The target was a desulfoferrodoxin ferrous iron-binding domain-containing protein from Roseobacteraceae.

Target sequence: MRHICLTFAAVLIAGPLLAHEPEILGVRVEKSGTGLQVAVTLMHPDTGWDHYVDGWEVLDAEGNRLGYRLLHHPHVEEQPFTRSLNDLALPDGAQEIFVRAHCSVDGWNSEIFRVALEP

Starting antibody Fv, numbered sequentially along each chain: VH: EVQLQESGPSLVKPSQTLSLTCSVTGVSRKHYIVNWIRKFPGNKFEYMGYILKSGITVYNPSLKSRISFTRDTSKNQFYLKLNSVTTEDTATYYCAILNEDIWGAGTTVTVSS VL: DVVMTQSPVSLPVSLGDQASISCRSSQSIVHDDDGDLLHWFLQKPGQSPKLLIYKASNRASGVPDRFSGSGSGTDFTFKISRVEAEDLGVYFCFQGTYNKFTFGGGTKLEIK

All structures and binding outcomes here were computed by a structure prediction model, and none was measured experimentally.

## Heavy-chain I33V

The I33V mutant scored about level with the starting design, which remained the baseline. In heavy-chain CDR-H1, Ile33 had rested against target Leu70, and valine still reached it despite being a carbon shorter. Nearby, heavy-chain Lys30 replaced Arg29 against target Trp49, a rearrangement with no evident net benefit.

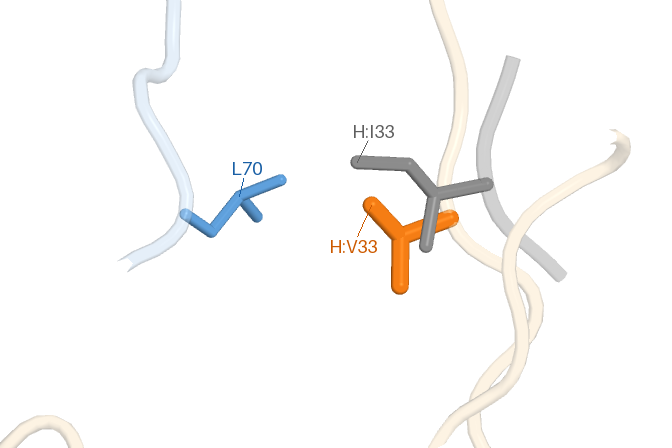
Heavy-chain I33V beside target Leu70, with the old side chain gray, the new one orange and the target blue. Each close-up shows one of several predicted models, with close polar atoms joined by dashes; some don't hold up in repeat predictions, and the text doesn't count them.

## Heavy-chain V58D

V58D was predicted to bind far worse than the baseline and was dropped. Heavy-chain Val58, in CDR-H2, had packed against target Tyr68. The mutant could not be placed confidently on the target, so its contacts were unknown, but a carboxylate is costly to desolvate and probably made a poor substitute against an aromatic ring.

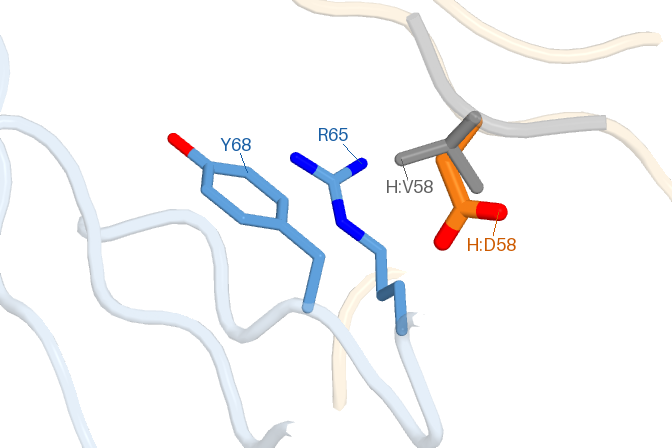
Heavy-chain V58D with target Arg65 and Tyr68.

## Heavy-chain T57W

Predicted affinity decreased with T57W, and threonine stayed. This CDR-H2 position made a backbone hydrogen bond to target Arg65 both before and after the mutation, so the contacts did not explain the loss.

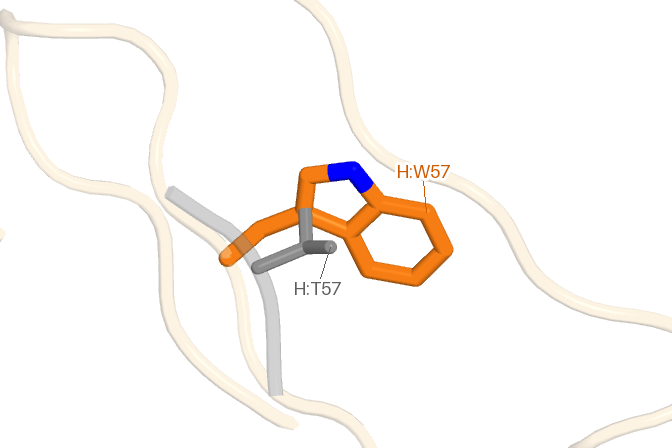
Heavy-chain T57W, with no target residue near enough to be drawn.

## Heavy-chain I56V

I56V scored above the baseline and was carried forward. Valine lay against the same target rings as isoleucine had: Tyr68, His102 and Trp108. Elsewhere, heavy-chain Ser54 gained a hydrogen bond to target Asp54, while light-chain Lys100 lost its salt bridge to target Asp87. The smaller side chain may have let CDR-H2 settle more comfortably without giving up its aromatic packing.

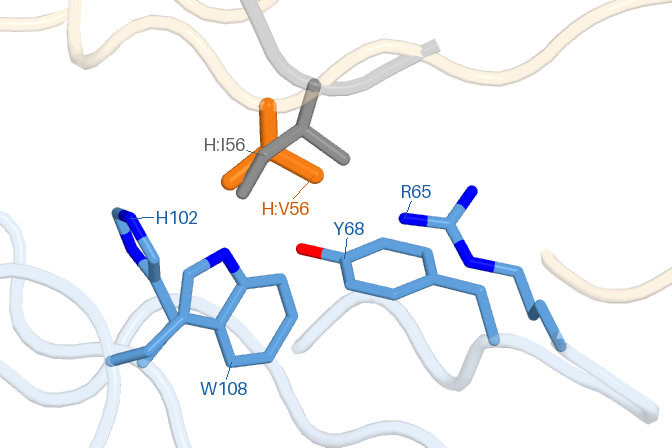
Heavy-chain I56V among target Arg65, Tyr68, His102 and Trp108.

## Light-chain H31D

The H31D mutant was more likely to bind, by the model, and became the baseline. In CDR-L1, His31 had made no consistent contact, whereas aspartate formed a salt bridge with target Arg69, which light-chain Asp34 relinquished. Light-chain Asp33 gained a hydrogen bond to target His75 and packing against target Arg83, and light-chain Leu37 met target His72. Pairing the arginine from position 31 plausibly seated this acidic loop better on the target's basic patch.

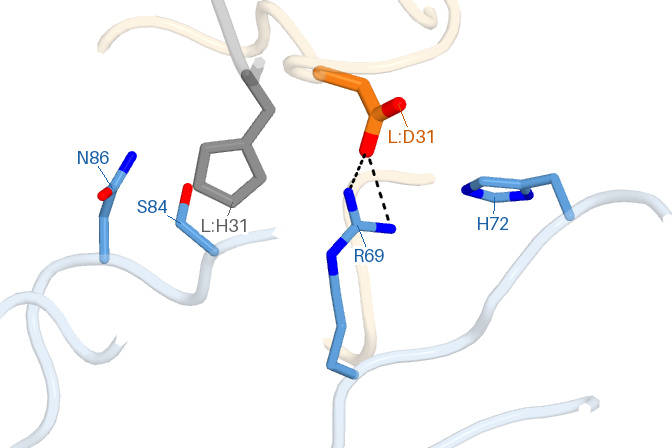
Light-chain H31D with target Arg69, His72, Ser84 and Asn86.

## Heavy-chain S54I

With S54I, predicted affinity decreased sharply, and the baseline stood. Heavy-chain Ser54 had hydrogen-bonded to target Asp54 and touched target Ser104. Isoleucine packed against target His102 and Ser104 but had no hydroxyl to offer the carboxylate, and heavy-chain Leu52 came away from target Leu70. Recovering the salt bridge from light-chain Lys100 to target Asp87 did not compensate.

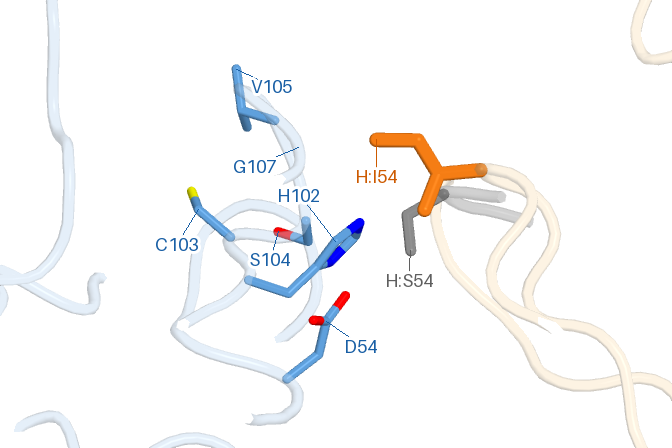
Heavy-chain I54 replacing Ser54 in the S54I mutant, near target Asp54, His102 and Ser104.

## Heavy-chain V56I + light-chain D31H + K100R

Heavy-chain V56I + light-chain D31H + K100R scored far below the baseline and was discarded. Heavy-chain Ile56 kept its aromatic partners, but heavy-chain Ser54 lost its hydrogen bond to target Asp54. Light-chain His31 only grazed target Arg69, which paired again with light-chain Asp34, and light-chain Arg100 found no stable partner. Undoing both earlier gains probably contributed, though the effect of K100R could not be separated.

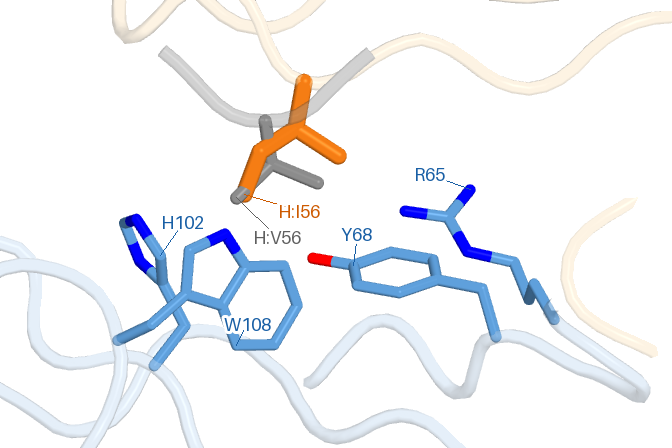
Heavy-chain V56I with target Arg65, Tyr68, His102 and Trp108.

## Heavy-chain H31N

H31N left predicted affinity essentially unchanged and was not kept. In CDR-H1, His31 had packed against target Asp50 and Ser104 and hydrogen-bonded to the Asp50 backbone. Asparagine stayed against Ser104 but bonded to target Tyr52 and Asp54 instead, apparently an even trade between polar arrangements.

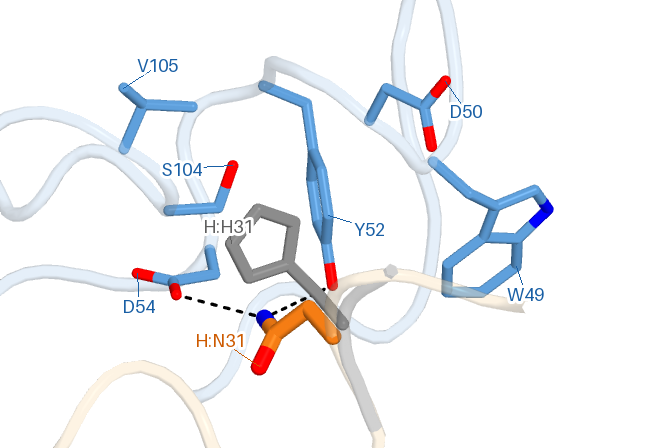
Heavy-chain H31N near target Asp50, Tyr52, Asp54 and Ser104.

## Heavy-chain V56Q + V58I + light-chain D33E

By the model, heavy-chain V56Q + V58I + light-chain D33E was far less likely to bind, so the baseline held. Both valines had packed against target Tyr68, and light-chain Asp33 had hydrogen-bonded to target His73 and His75 and paired with target Arg83. No reliable arrangement emerged for the mutant complex. Each mutation enlarged an engaged side chain and could have disturbed the fit, but none could be blamed individually.

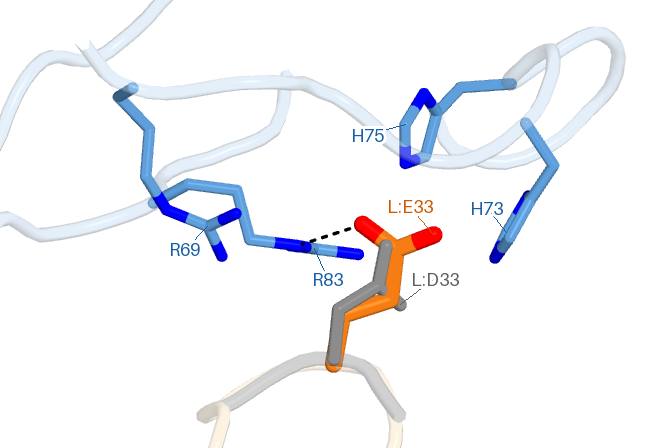
Light-chain D33E with target Arg69, His73, His75 and Arg83.

## Heavy-chain V58M

V58M scored far below the baseline and was rejected. Valine's packing against target Tyr68 disappeared, and methionine made no lasting contact in its place. Taken with V58D, this suggested that hydrophobicity alone was insufficient here and that valine's compact, branched shape mattered.

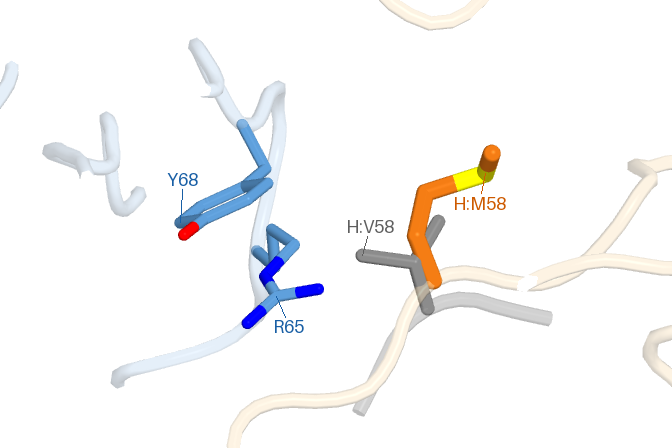
Heavy-chain V58M beside target Arg65 and Tyr68.

## Heavy-chain S54Y

The S54Y mutant was predicted to bind much worse, and serine was retained. Tyrosine merely brushed target Ser104 and lost the hydrogen bond to target Asp54, while heavy-chain Leu52 again left target Leu70. A hydroxyl at the end of a ring evidently could not stand in for serine's. Both bulky replacements pointed to a site suited to a small hydrogen-bond donor.

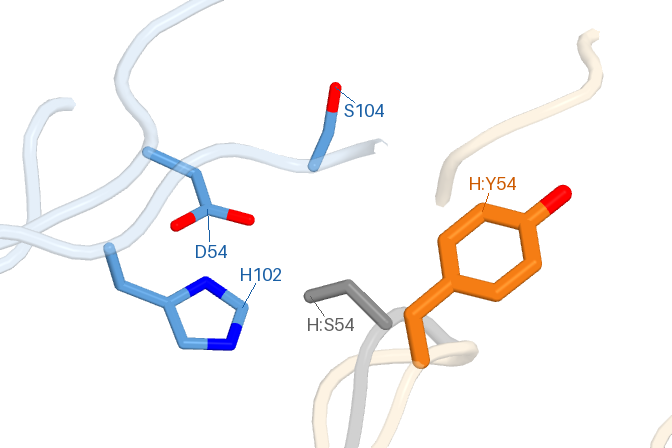
Heavy-chain S54Y with target Asp54, His102 and Ser104.

## Light-chain N99D

Predicted affinity increased with N99D, which joined the baseline. In CDR-L3, Asn99 had simply leaned on target Tyr68; the similarly sized aspartate also touched target Gly67 and hydrogen-bonded to the Tyr68 backbone. A carboxylate is a good acceptor for a backbone NH, which may explain the gain. CDR-L1 also adjusted: light-chain Asp33 took over the salt bridge to target Arg69 from its neighbour Asp32.

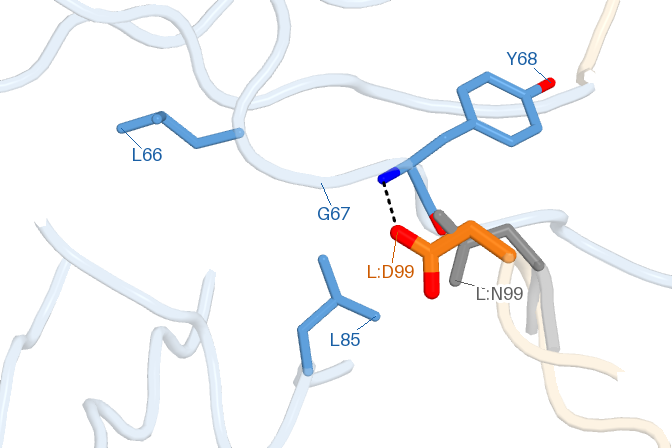
Light-chain N99D near target Leu66, Gly67, Tyr68 and Leu85.

## Heavy-chain K30P + light-chain G96N + Y98H

Heavy-chain K30P + light-chain G96N + Y98H was predicted to bind better, and all three mutations were carried forward. Heavy-chain Pro30 kept lysine's contact with target Asp50 and added target Trp49, the kind of aromatic surface that suits a proline ring. Light-chain Asn96 made a backbone hydrogen bond to target His72, where glycine had had no regular partner.

Light-chain His98 retained tyrosine's packing against target Arg69 and Leu85 but gave up target Leu70 and His72. Light-chain Asp32 also reclaimed target Arg69 from its neighbour Asp33. The improvement could be credited only to the combination.

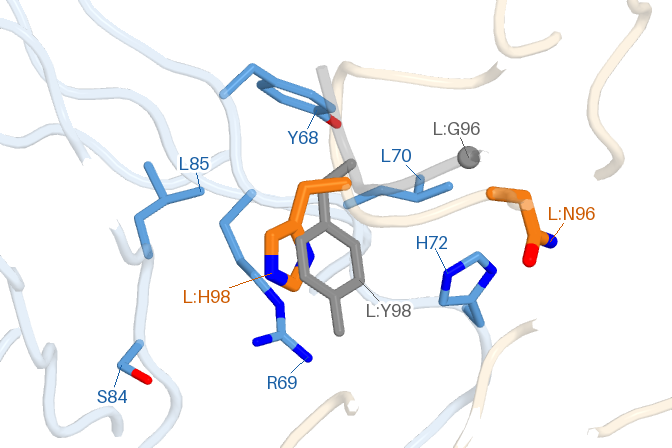
Light-chain G96N + Y98H with target Arg69, Leu70, His72 and Leu85.

## Light-chain Q27N

Q27N scored about the same as the baseline, so glutamine stayed. Either amide at this CDR-L1 position hydrogen-bonded to target Asp87, suggesting that the contact had enough play to tolerate a shorter side chain.

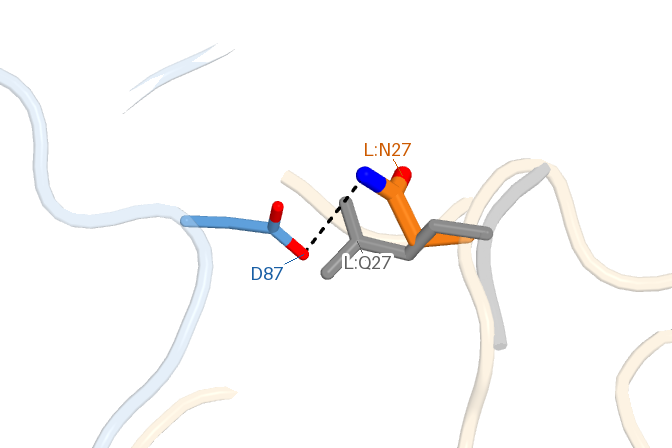
Light-chain Q27N beside target Asp87.

## Light-chain D99G

D99G made the design less likely to bind, by the model, and was set aside. Glycine lost both the packing against target Tyr68 and the hydrogen bond to its backbone. This supported the inference from N99D that the aspartate side chain was doing useful work, although added loop flexibility may also have hurt.

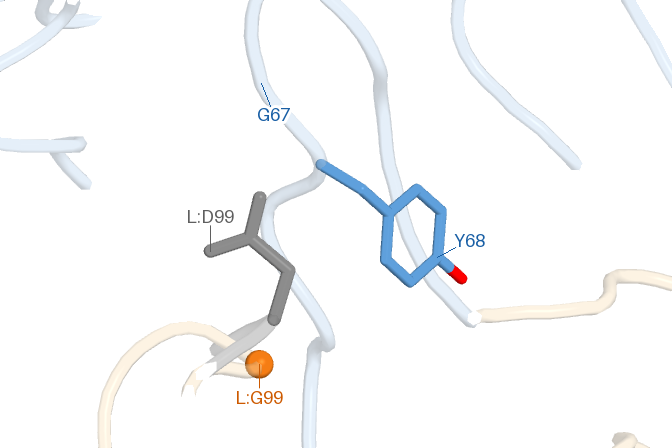
Light-chain D99G with target Gly67 and Tyr68.

## Heavy-chain P30K + H31N + N99L

Heavy-chain P30K + H31N + N99L was predicted to bind about as well as the baseline and was not adopted. On the heavy chain, Lys30 lost proline's contact with target Trp49, while Asn31 again hydrogen-bonded to target Tyr52 and Asp54. In CDR-H3, Asn99 had only skimmed target Trp49, and leucine made no persistent contact. The mutations may each have been neutral or may have offset one another.

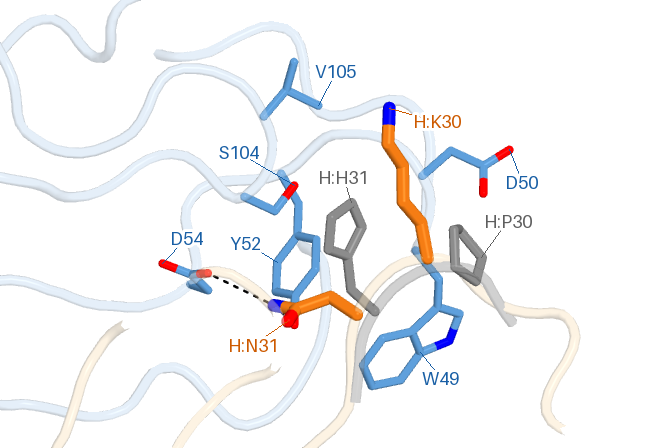
Heavy-chain P30K + H31N near target Trp49, Asp50, Tyr52 and Asp54.

## The final design

The best design carried heavy-chain K30P + I56V and light-chain H31D + G96N + Y98H + N99D. It scored far above the start, and its interface was predicted with confidence.

Final sequence: VH: EVQLQESGPSLVKPSQTLSLTCSVTGVSRPHYIVNWIRKFPGNKFEYMGYILKSGVTVYNPSLKSRISFTRDTSKNQFYLKLNSVTTEDTATYYCAILNEDIWGAGTTVTVSS VL: DVVMTQSPVSLPVSLGDQASISCRSSQSIVDDDDGDLLHWFLQKPGQSPKLLIYKASNRASGVPDRFSGSGSGTDFTFKISRVEAEDLGVYFCFQNTHDKFTFGGGTKLEIK

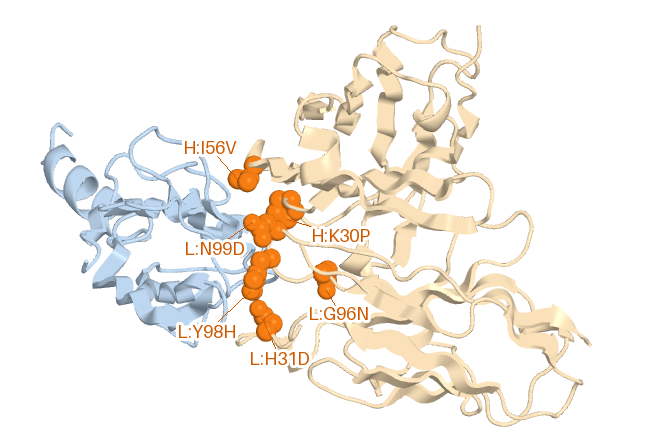
The final complex, with the target pale blue, the binder pale orange and side chains that differ from the start as orange spheres.

## What the target wanted

The predictions favored compact hydrophobic side chains against the target's aromatic patch: heavy-chain Val56 on target Tyr68, His102 and Trp108, and heavy-chain Val58 on that same tyrosine. Heavy-chain Ile33, Tyr50 and Leu52 covered target Leu70, while a small donor, heavy-chain Ser54, served target Asp54.

On the light chain, they favored well-placed carboxylates: Asp31, Asp32 and Asp33 facing target Arg69 and Arg83, and light-chain Asp99 at the backbone of target Tyr68. Heavy-chain Pro30 with light-chain Asn96 and His98 was favored as a set. Heavy-chain positions 31 and 33 and light-chain position 27 tolerated modest substitutions.

By the same predictions, a binder should avoid bulk at heavy-chain 54, tryptophan at heavy-chain 57, an acidic or long flexible side chain at heavy-chain 58, and glycine at light-chain 99.